A tryptophan on a strand of CobU, a cobalamin biosynthesis protein from Anoxybacillus, lies at the centre of the site this antibody Fv addresses. All structures and binding outcomes here come from computation, and none from experiment.

Target: MHFVSGGAFQGKRKWVNAHYSFTHTPYSWYCAYENMFPLPHDETASVVVLEGIEHWIREYFFPYTDDEKEAIMSYIYAWERWEKEKKRTVIWIGCDISQGIVPIDSHERAWRDAVGWTYQQLARICSRVDYIWCGMNEQIK

Starting Fv: VH: QVQLVQSGAEVKKPGASVKVSCKASGYTFTSYFISWVRQAPGQGLEWMGVISSSGIKFYAQKLQGRVTMTTDTSTSTAYMELRSLRSDDTAVYYCARDDKYGLGVWGQGTTVTVSS VL: DIQMTQSPSSLSASVGDRVTITCRASEDISDSLSWYQQKPGKAPKLLIYAASSLQTGVPSRFSGSGSGTDFTLTISSLQPEDFATYYCQQSYDGLTFGQGTKLEIK

In silico complex, binder last:
Amino acid sequence: MHFVSGGAFQGKRKWVNAHYSFTHTPYSWYCAYENMFPLPHDETASVVVLEGIEHWIREYFFPYTDDEKEAIMSYIYAWERWEKEKKRTVIWIGCDISQGIVPIDSHERAWRDAVGWTYQQLARICSRVDYIWCGMNEQIK
Amino acid sequence: QVQLVQSGAEVKKPGASVKVSCKASGYTFTSYFISWVRQAPGQGLEWMGVISSSGIKFYAQKLQGRVTMTTDTSTSTAYMELRSLRSDDTAVYYCARDDKYGLGVWGQGTTVTVSS
Amino acid sequence: DIQMTQSPSSLSASVGDRVTITCRASEDISDSLSWYQQKPGKAPKLLIYAASSLQTGVPSRFSGSGSGTDFTLTISSLQPEDFATYYCQQSYDGLTFGQGTKLEIK
């Protein structure tokens, strides 16, 4: 799997489109602000983009205890298994929400911590990791 | 109070290296990237590169191979090293905190003079 | 690389004047443009981000407009402290500053 991270409005979506050249490739693109998190067994495309995992974590994995972390990991591993079963590609896009002022609200802090923990797991599991800043990429892995 | 304090002025010969420090205070150092910007005498601003405390870095293409940016999180300090100095590297060197929407906090600048 | 061209290179104006400075990008940068003010011997100061958003603590007489390739910084009523050099900066693909516009007292 490929994990693409970077701050809000840094050009992550644009970079992924340019890198994979989706113009003539059938794919599914799931955005967390438009879709509930998709499950692999329902997917018929061979390339899947999962954009906004930080928002799915916020909306569906509260209160971010060990049980919710285990559920997040099971979800990530389900997509890894789906990718490995055939010639398939899974691309994760995650917003780096660790930048800027630390929130006073305890729920916002817990969410930022859960996202940070999840991104560490994605970086470990994915075979490629890129960070996007001002339209530029740095391949970290 | 958010502040970036840079090391003092330096005079170098061509071919030498210079390392400028930028000590941050008044905020969580690991939550922001540090950009480096230079300004030659009577000239405009030139972006040199950016670094995070986790080691994410981007350099201006013109300086690729001559510049190294590092951080020390234990001292909340960013560093910029420029190697193989030329006379046209004479400039004021600024560090600036990337506030996500622009360079919102700047150091006072460090004058580097490269002369034979 | 994206080239940023400012106009004019220098400008003379009087206190109370309305001043307009333009910045042109060599390609479409959406709204990924910032404006900075720099006084002699001082570090630059961020004024405007995302083409039109006013930075905290910047007086409301400063405004930014534009998108795509053409951008404008406006000072609605020039004050004595506004005599400085102004820079635009794109952040759409890398980071590039314009060459600067020097605003002088007439």

Numbering runs sequentially along each chain. Binder residues are marked heavy or light, and the rest are the target's.

## Heavy 58

Heavy F58 lies against W133, M136, N137 and E138. Does heavy F58V raise, lower or preserve predicted binding?

It lowers it sharply, and the mutant cannot be placed reliably on the target. Valine is probably too small to cover the surface the ring spans.

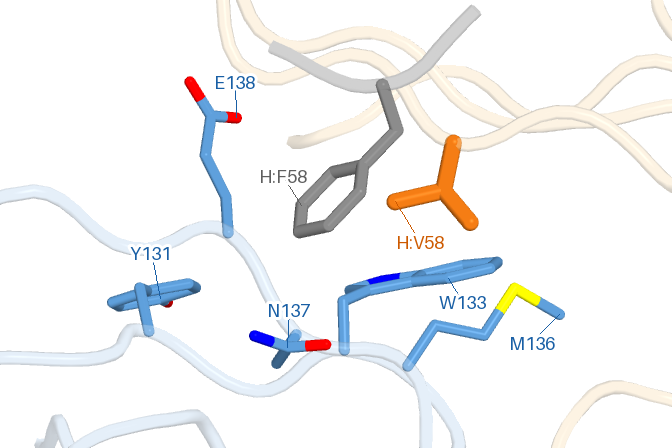
Heavy F58V near W133, M136 and E138, with the old side chain gray, the new one orange and target residues blue. The close-ups each come from a single predicted structure, whose polar contacts are dashed; the discussion ignores those that don't recur across predictions.

## Light 91

Light S91 only grazes C134. Is predicted binding gained or reduced with light S91V?

Reduced. Valine still grazes C134. Light D93 gains a salt bridge to K14 and light L95 meets C134, but heavy D98 loses its hydrogen bond to W133, which may matter more.

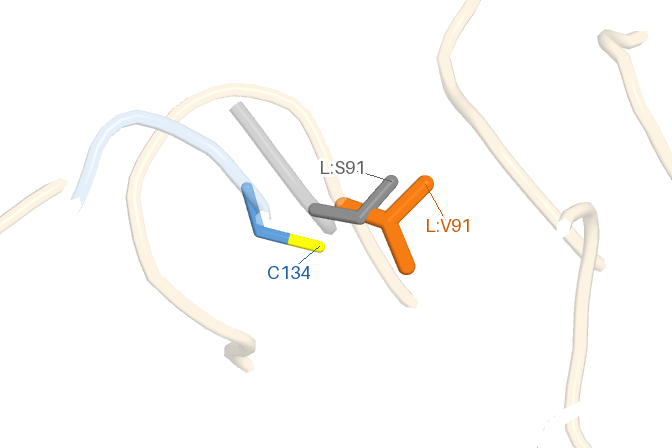
Light S91V beside C134.

## Heavy 32, light 92 and 95

Heavy Y32 rests on G100, light Y92 packs against and hydrogen-bonds to K14, and light L95 touches W133. Would heavy Y32T with light Y92V and L95I compromise the hold?

Yes, likely so. Isoleucine keeps W133, but valine trades K14 for a backbone bond with G135. Threonine leaves G100, and heavy S31 loses its backbone bond there. Weakening both edges of the site may explain the drop.

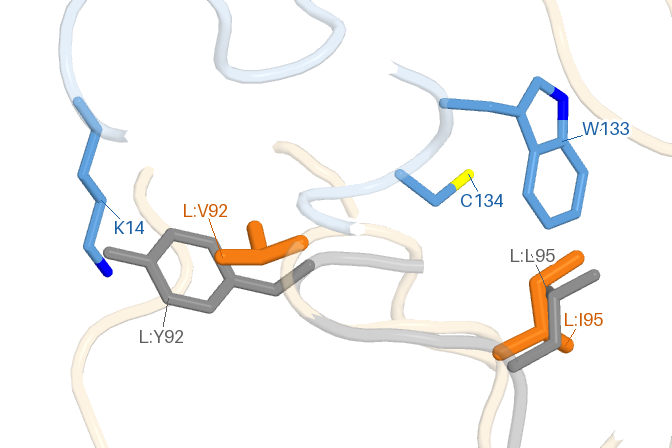
Light Y92V and L95I with K14, W133 and C134.

## Heavy 50 and 56

Heavy V50 touches W133, and heavy I56 touches Y131. Is the heavy V50P and I56V mutant expected to keep, gain or lose binding?

It is expected to lose a great deal, and no dependable pose emerges. Proline may distort the binder's strand while valine shortens the reach to Y131, though their effects cannot be separated.

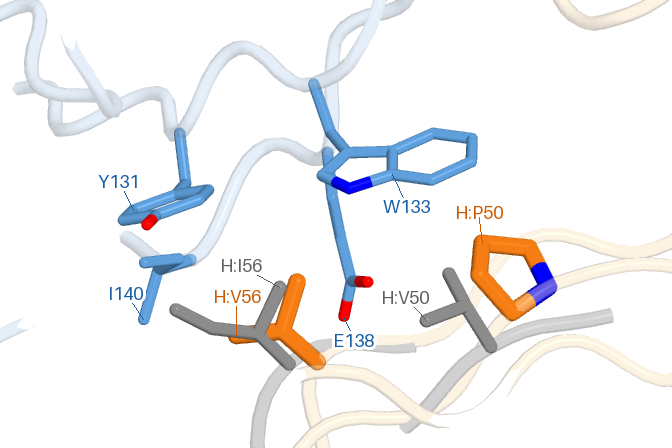
Heavy I56V and V50P near Y131 and W133.

## Heavy 50 and 100

Heavy V50 sits against W133, while heavy K100 skims A8 and Q10. How should heavy V50T with K100E compare with the running best, still the starting Fv?

Binding is likely improved, and this becomes the running best. Threonine, shaped like valine, keeps W133. Glutamate packs against Q99, and the position gains a backbone hydrogen bond to Q10. Heavy I56 also reaches E138, and heavy D98 packs against W133. These additions may explain the gain, which belongs to the pair.

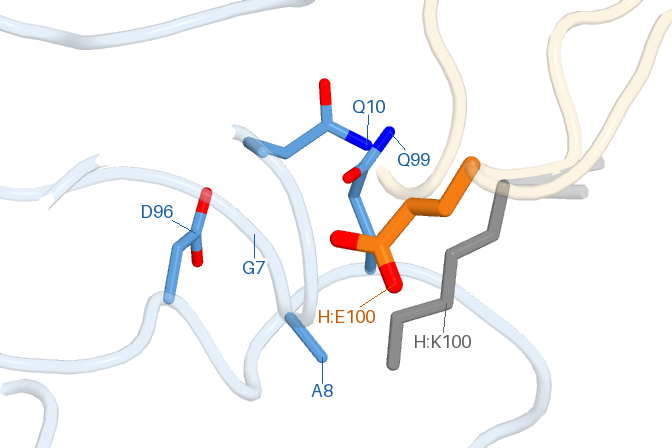
Heavy K100E among A8, Q10 and Q99.

## Heavy 50, 58 and 100

Heavy T50 meets W133, heavy F58 spans W133 and M136 to E138, and heavy E100 engages Q10 and Q99. Do heavy T50M, F58M and E100Y raise, lower or preserve predicted binding?

They lower it greatly, leaving no trustworthy pose. Losing the heavy 58 ring again is a plausible cause, although the other two residues could crowd the site.

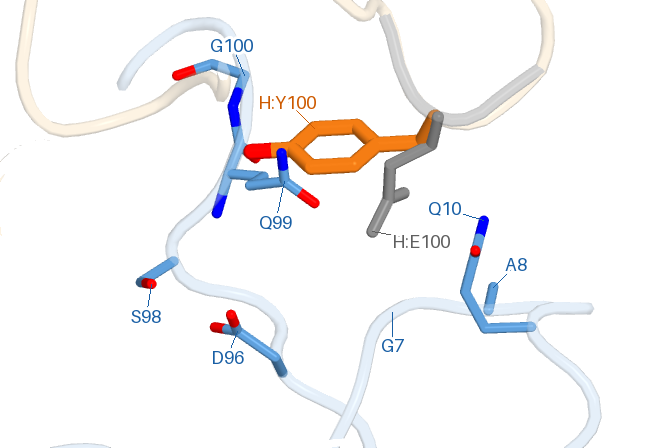
Heavy E100Y, laid onto the earlier design's pose, near Q10 and Q99.

## Heavy 28, light 93 and 95

Heavy T28 has no lasting contact, light D93 brushes K14, C134 and M136, and light L95 touches W133. Is predicted binding gained or reduced with heavy T28N plus light D93N and L95I?

Neither; it is about unchanged, so the running best stands. Both asparagines make only glancing contact. Isoleucine keeps W133 and adds C134, and heavy Y101 meets F9, apparently to little net effect.

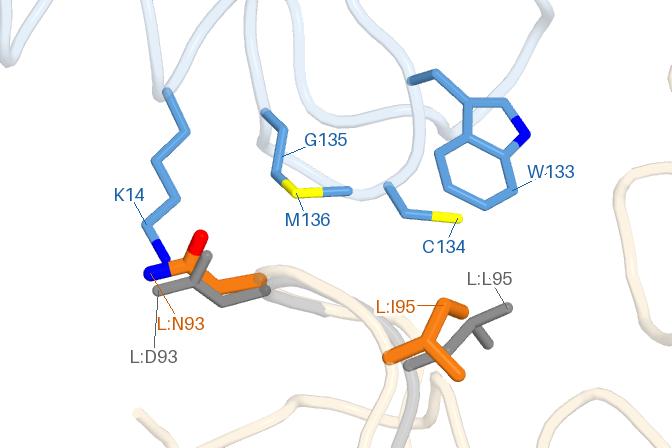
Light D93N and L95I near W133, C134 and M136.

## Heavy 32, light 32 and 93

Heavy Y32 rests on G100 and hydrogen-bonds to the I101 backbone. Light S32 makes no consistent contact, and light D93 brushes K14, C134 and M136. Would heavy Y32F with light S32K and D93Y compromise the hold?

Unlikely; it would probably tighten, and all three are carried forward. Phenylalanine keeps G100, lysine hydrogen-bonds to the F9 backbone, and the new tyrosine covers G135 and M136. Light Y92 also regains its hydrogen bond to K14. The longer light-chain residues seem to bridge gaps, though no mutation is tested alone.

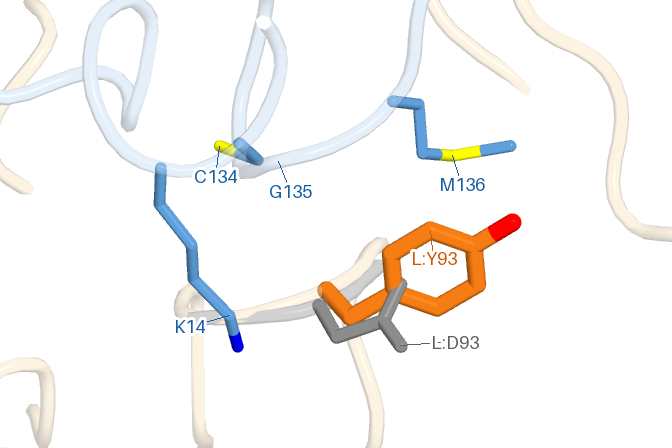
Light D93Y beside G135 and M136.

## Heavy 33

Heavy F33 packs against Q99, Y131 and W133. Is heavy F33S expected to keep, gain or lose binding?

It is likely to lose binding. Serine merely brushes Q99, and the heavy D98 bond to W133 disappears, though heavy I56 picks up I140. A small polar group probably leaves the two target rings poorly covered.

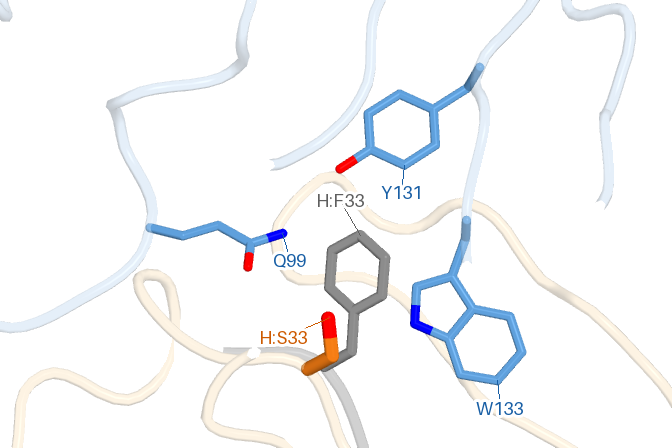
Heavy F33S with Q99, Y131 and W133.

## Heavy 33 and 50, light 95

Heavy F33, heavy T50 and light L95 all touch W133, with heavy F33 also meeting Q99 and Y131. How should heavy F33W and T50I with light L95Y compare with the running best?

Binding is likely impaired. All three keep their partners and tyrosine adds C134, yet heavy W47 loses M136 and heavy D98 loses its bond to W133. The combined bulk may push these neighbours out of position.

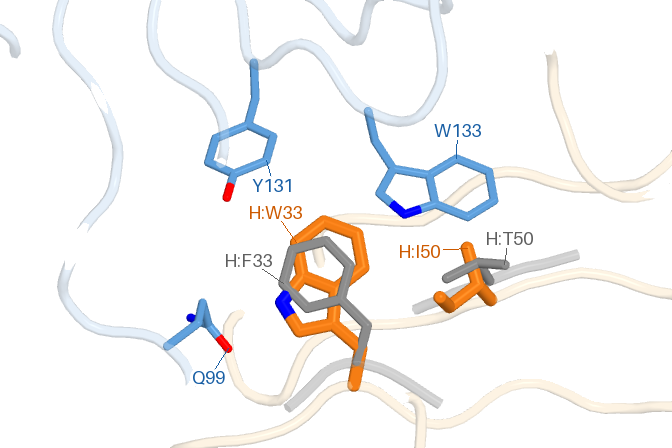
Heavy F33W and T50I around Q99, Y131 and W133.

## Light 92, 94 and 95

Light Y92 hydrogen-bonds to K14, light G94 pairs backbones with C134, and light L95 touches W133. Do light Y92F, G94D and L95G raise, lower or preserve predicted binding?

They lower it steeply, and the complex has no credible pose. The mutations remove a hydroxyl and a nonpolar side chain, and replacing glycine may strain the loop. Any of these could contribute.

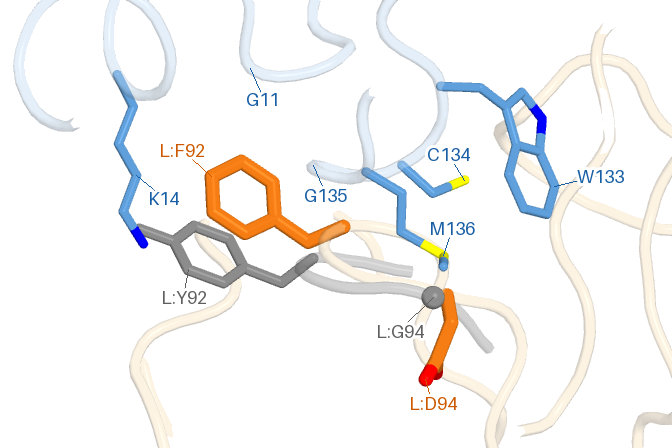
Light Y92F and G94D, laid onto the earlier design's pose, near K14 and C134.

## Heavy 32, light 92 and 93

Heavy F32 rests on G100, light Y92 engages K14, and light Y93 covers G135 and M136. Is predicted binding gained or reduced with heavy F32Y plus light Y92E and Y93N?

Neither; it stays about level, and the mutant is set aside. Tyrosine keeps G100 and glutamate forms a salt bridge with K14, while asparagine only skims C134 to M136. A gain and a loss may be cancelling.

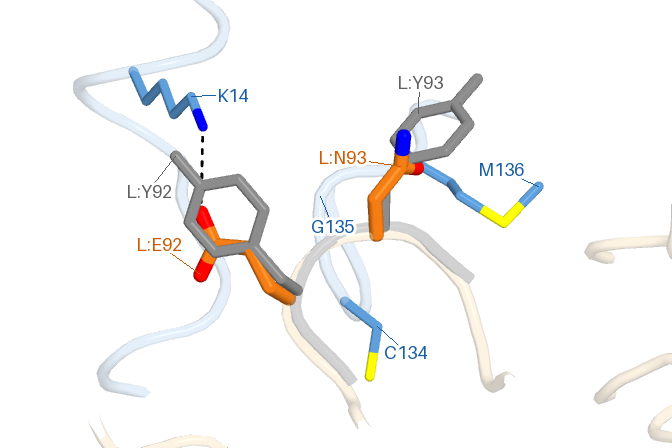
Light Y92E and Y93N near K14, G135 and M136.

## Light 92

Light Y92 packs against and hydrogen-bonds to K14. Would light Y92E alone compromise the hold?

Unlikely; it would probably tighten, making this the running best. Glutamate forms a salt bridge with K14, suggesting that opposite charge suits this lysine better than a hydroxyl. The previous mutant's other two mutations apparently offset that benefit.

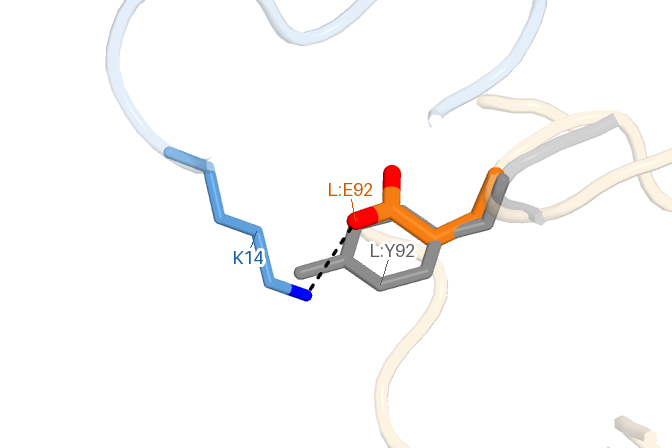
Light Y92E facing K14.

## Heavy 33, light 91 and 94

Heavy F33 meets Q99, Y131 and W133. Light S91 grazes C134, and light G94 bonds to its backbone. Is heavy F33M with light S91W and G94Y expected to keep, gain or lose binding?

It is likely to lose heavily. Methionine keeps Y131 and W133 but drops Q99. Tryptophan packs against C134, and tyrosine retains the backbone bond while adding M136. These contacts do not explain so large a fall.

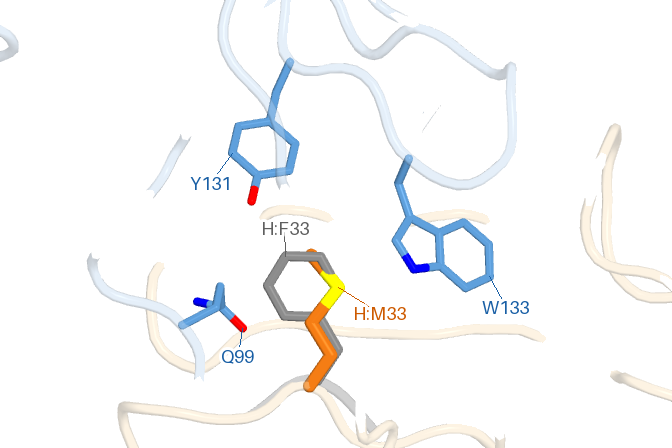
Heavy F33M beside Q99, Y131 and W133.

## What the target favors

The overall best carries heavy Y32F, V50T and K100E with light S32K, Y92E and D93Y. It is predicted to bind far better than the start, with moderate confidence in the interface.

Final Fv: VH: QVQLVQSGAEVKKPGASVKVSCKASGYTFTSFFISWVRQAPGQGLEWMGTISSSGIKFYAQKLQGRVTMTTDTSTSTAYMELRSLRSDDTAVYYCARDDEYGLGVWGQGTTVTVSS VL: DIQMTQSPSSLSASVGDRVTITCRASEDISDKLSWYQQKPGKAPKLLIYAASSLQTGVPSRFSGSGSGTDFTLTISSLQPEDFATYYCQQSEYGLTFGQGTKLEIK

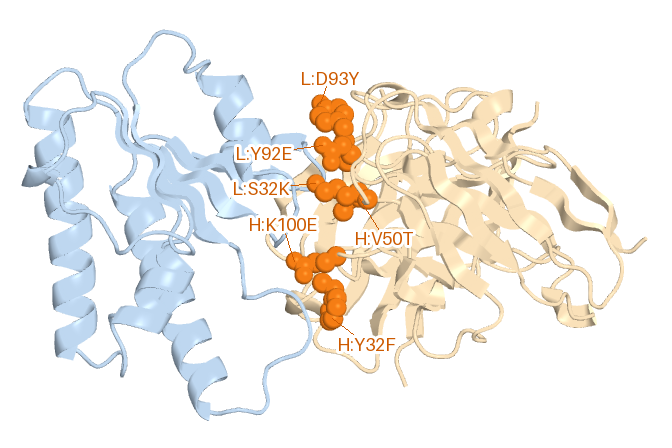
The whole final complex, with the target pale blue, the binder pale orange and side chains that differ from the start as orange spheres.

The predictions favor a close fit around W133: phenylalanines at heavy 33 and 58, tryptophan at heavy 47, modest side chains at heavy 50 and light 95, and a hydrogen bond from heavy D98. Heavy I56 extends this patch to Y131 and E138, while heavy S31 and light G94 pair with the target backbone.

At the edges, they favor glutamate at light 92 opposite K14. Rings at heavy 32 and light 93, lysine at light 32, and glutamate at heavy 100 are supported only in combination, and the last has no firm contact in the final model.

They disfavor shrinking either central phenylalanine, enlarging light 91, or adding bulk on several sides of W133 at once. Mutants that replace light G94 or put proline at heavy 50 also fare poorly, although each carries other mutations.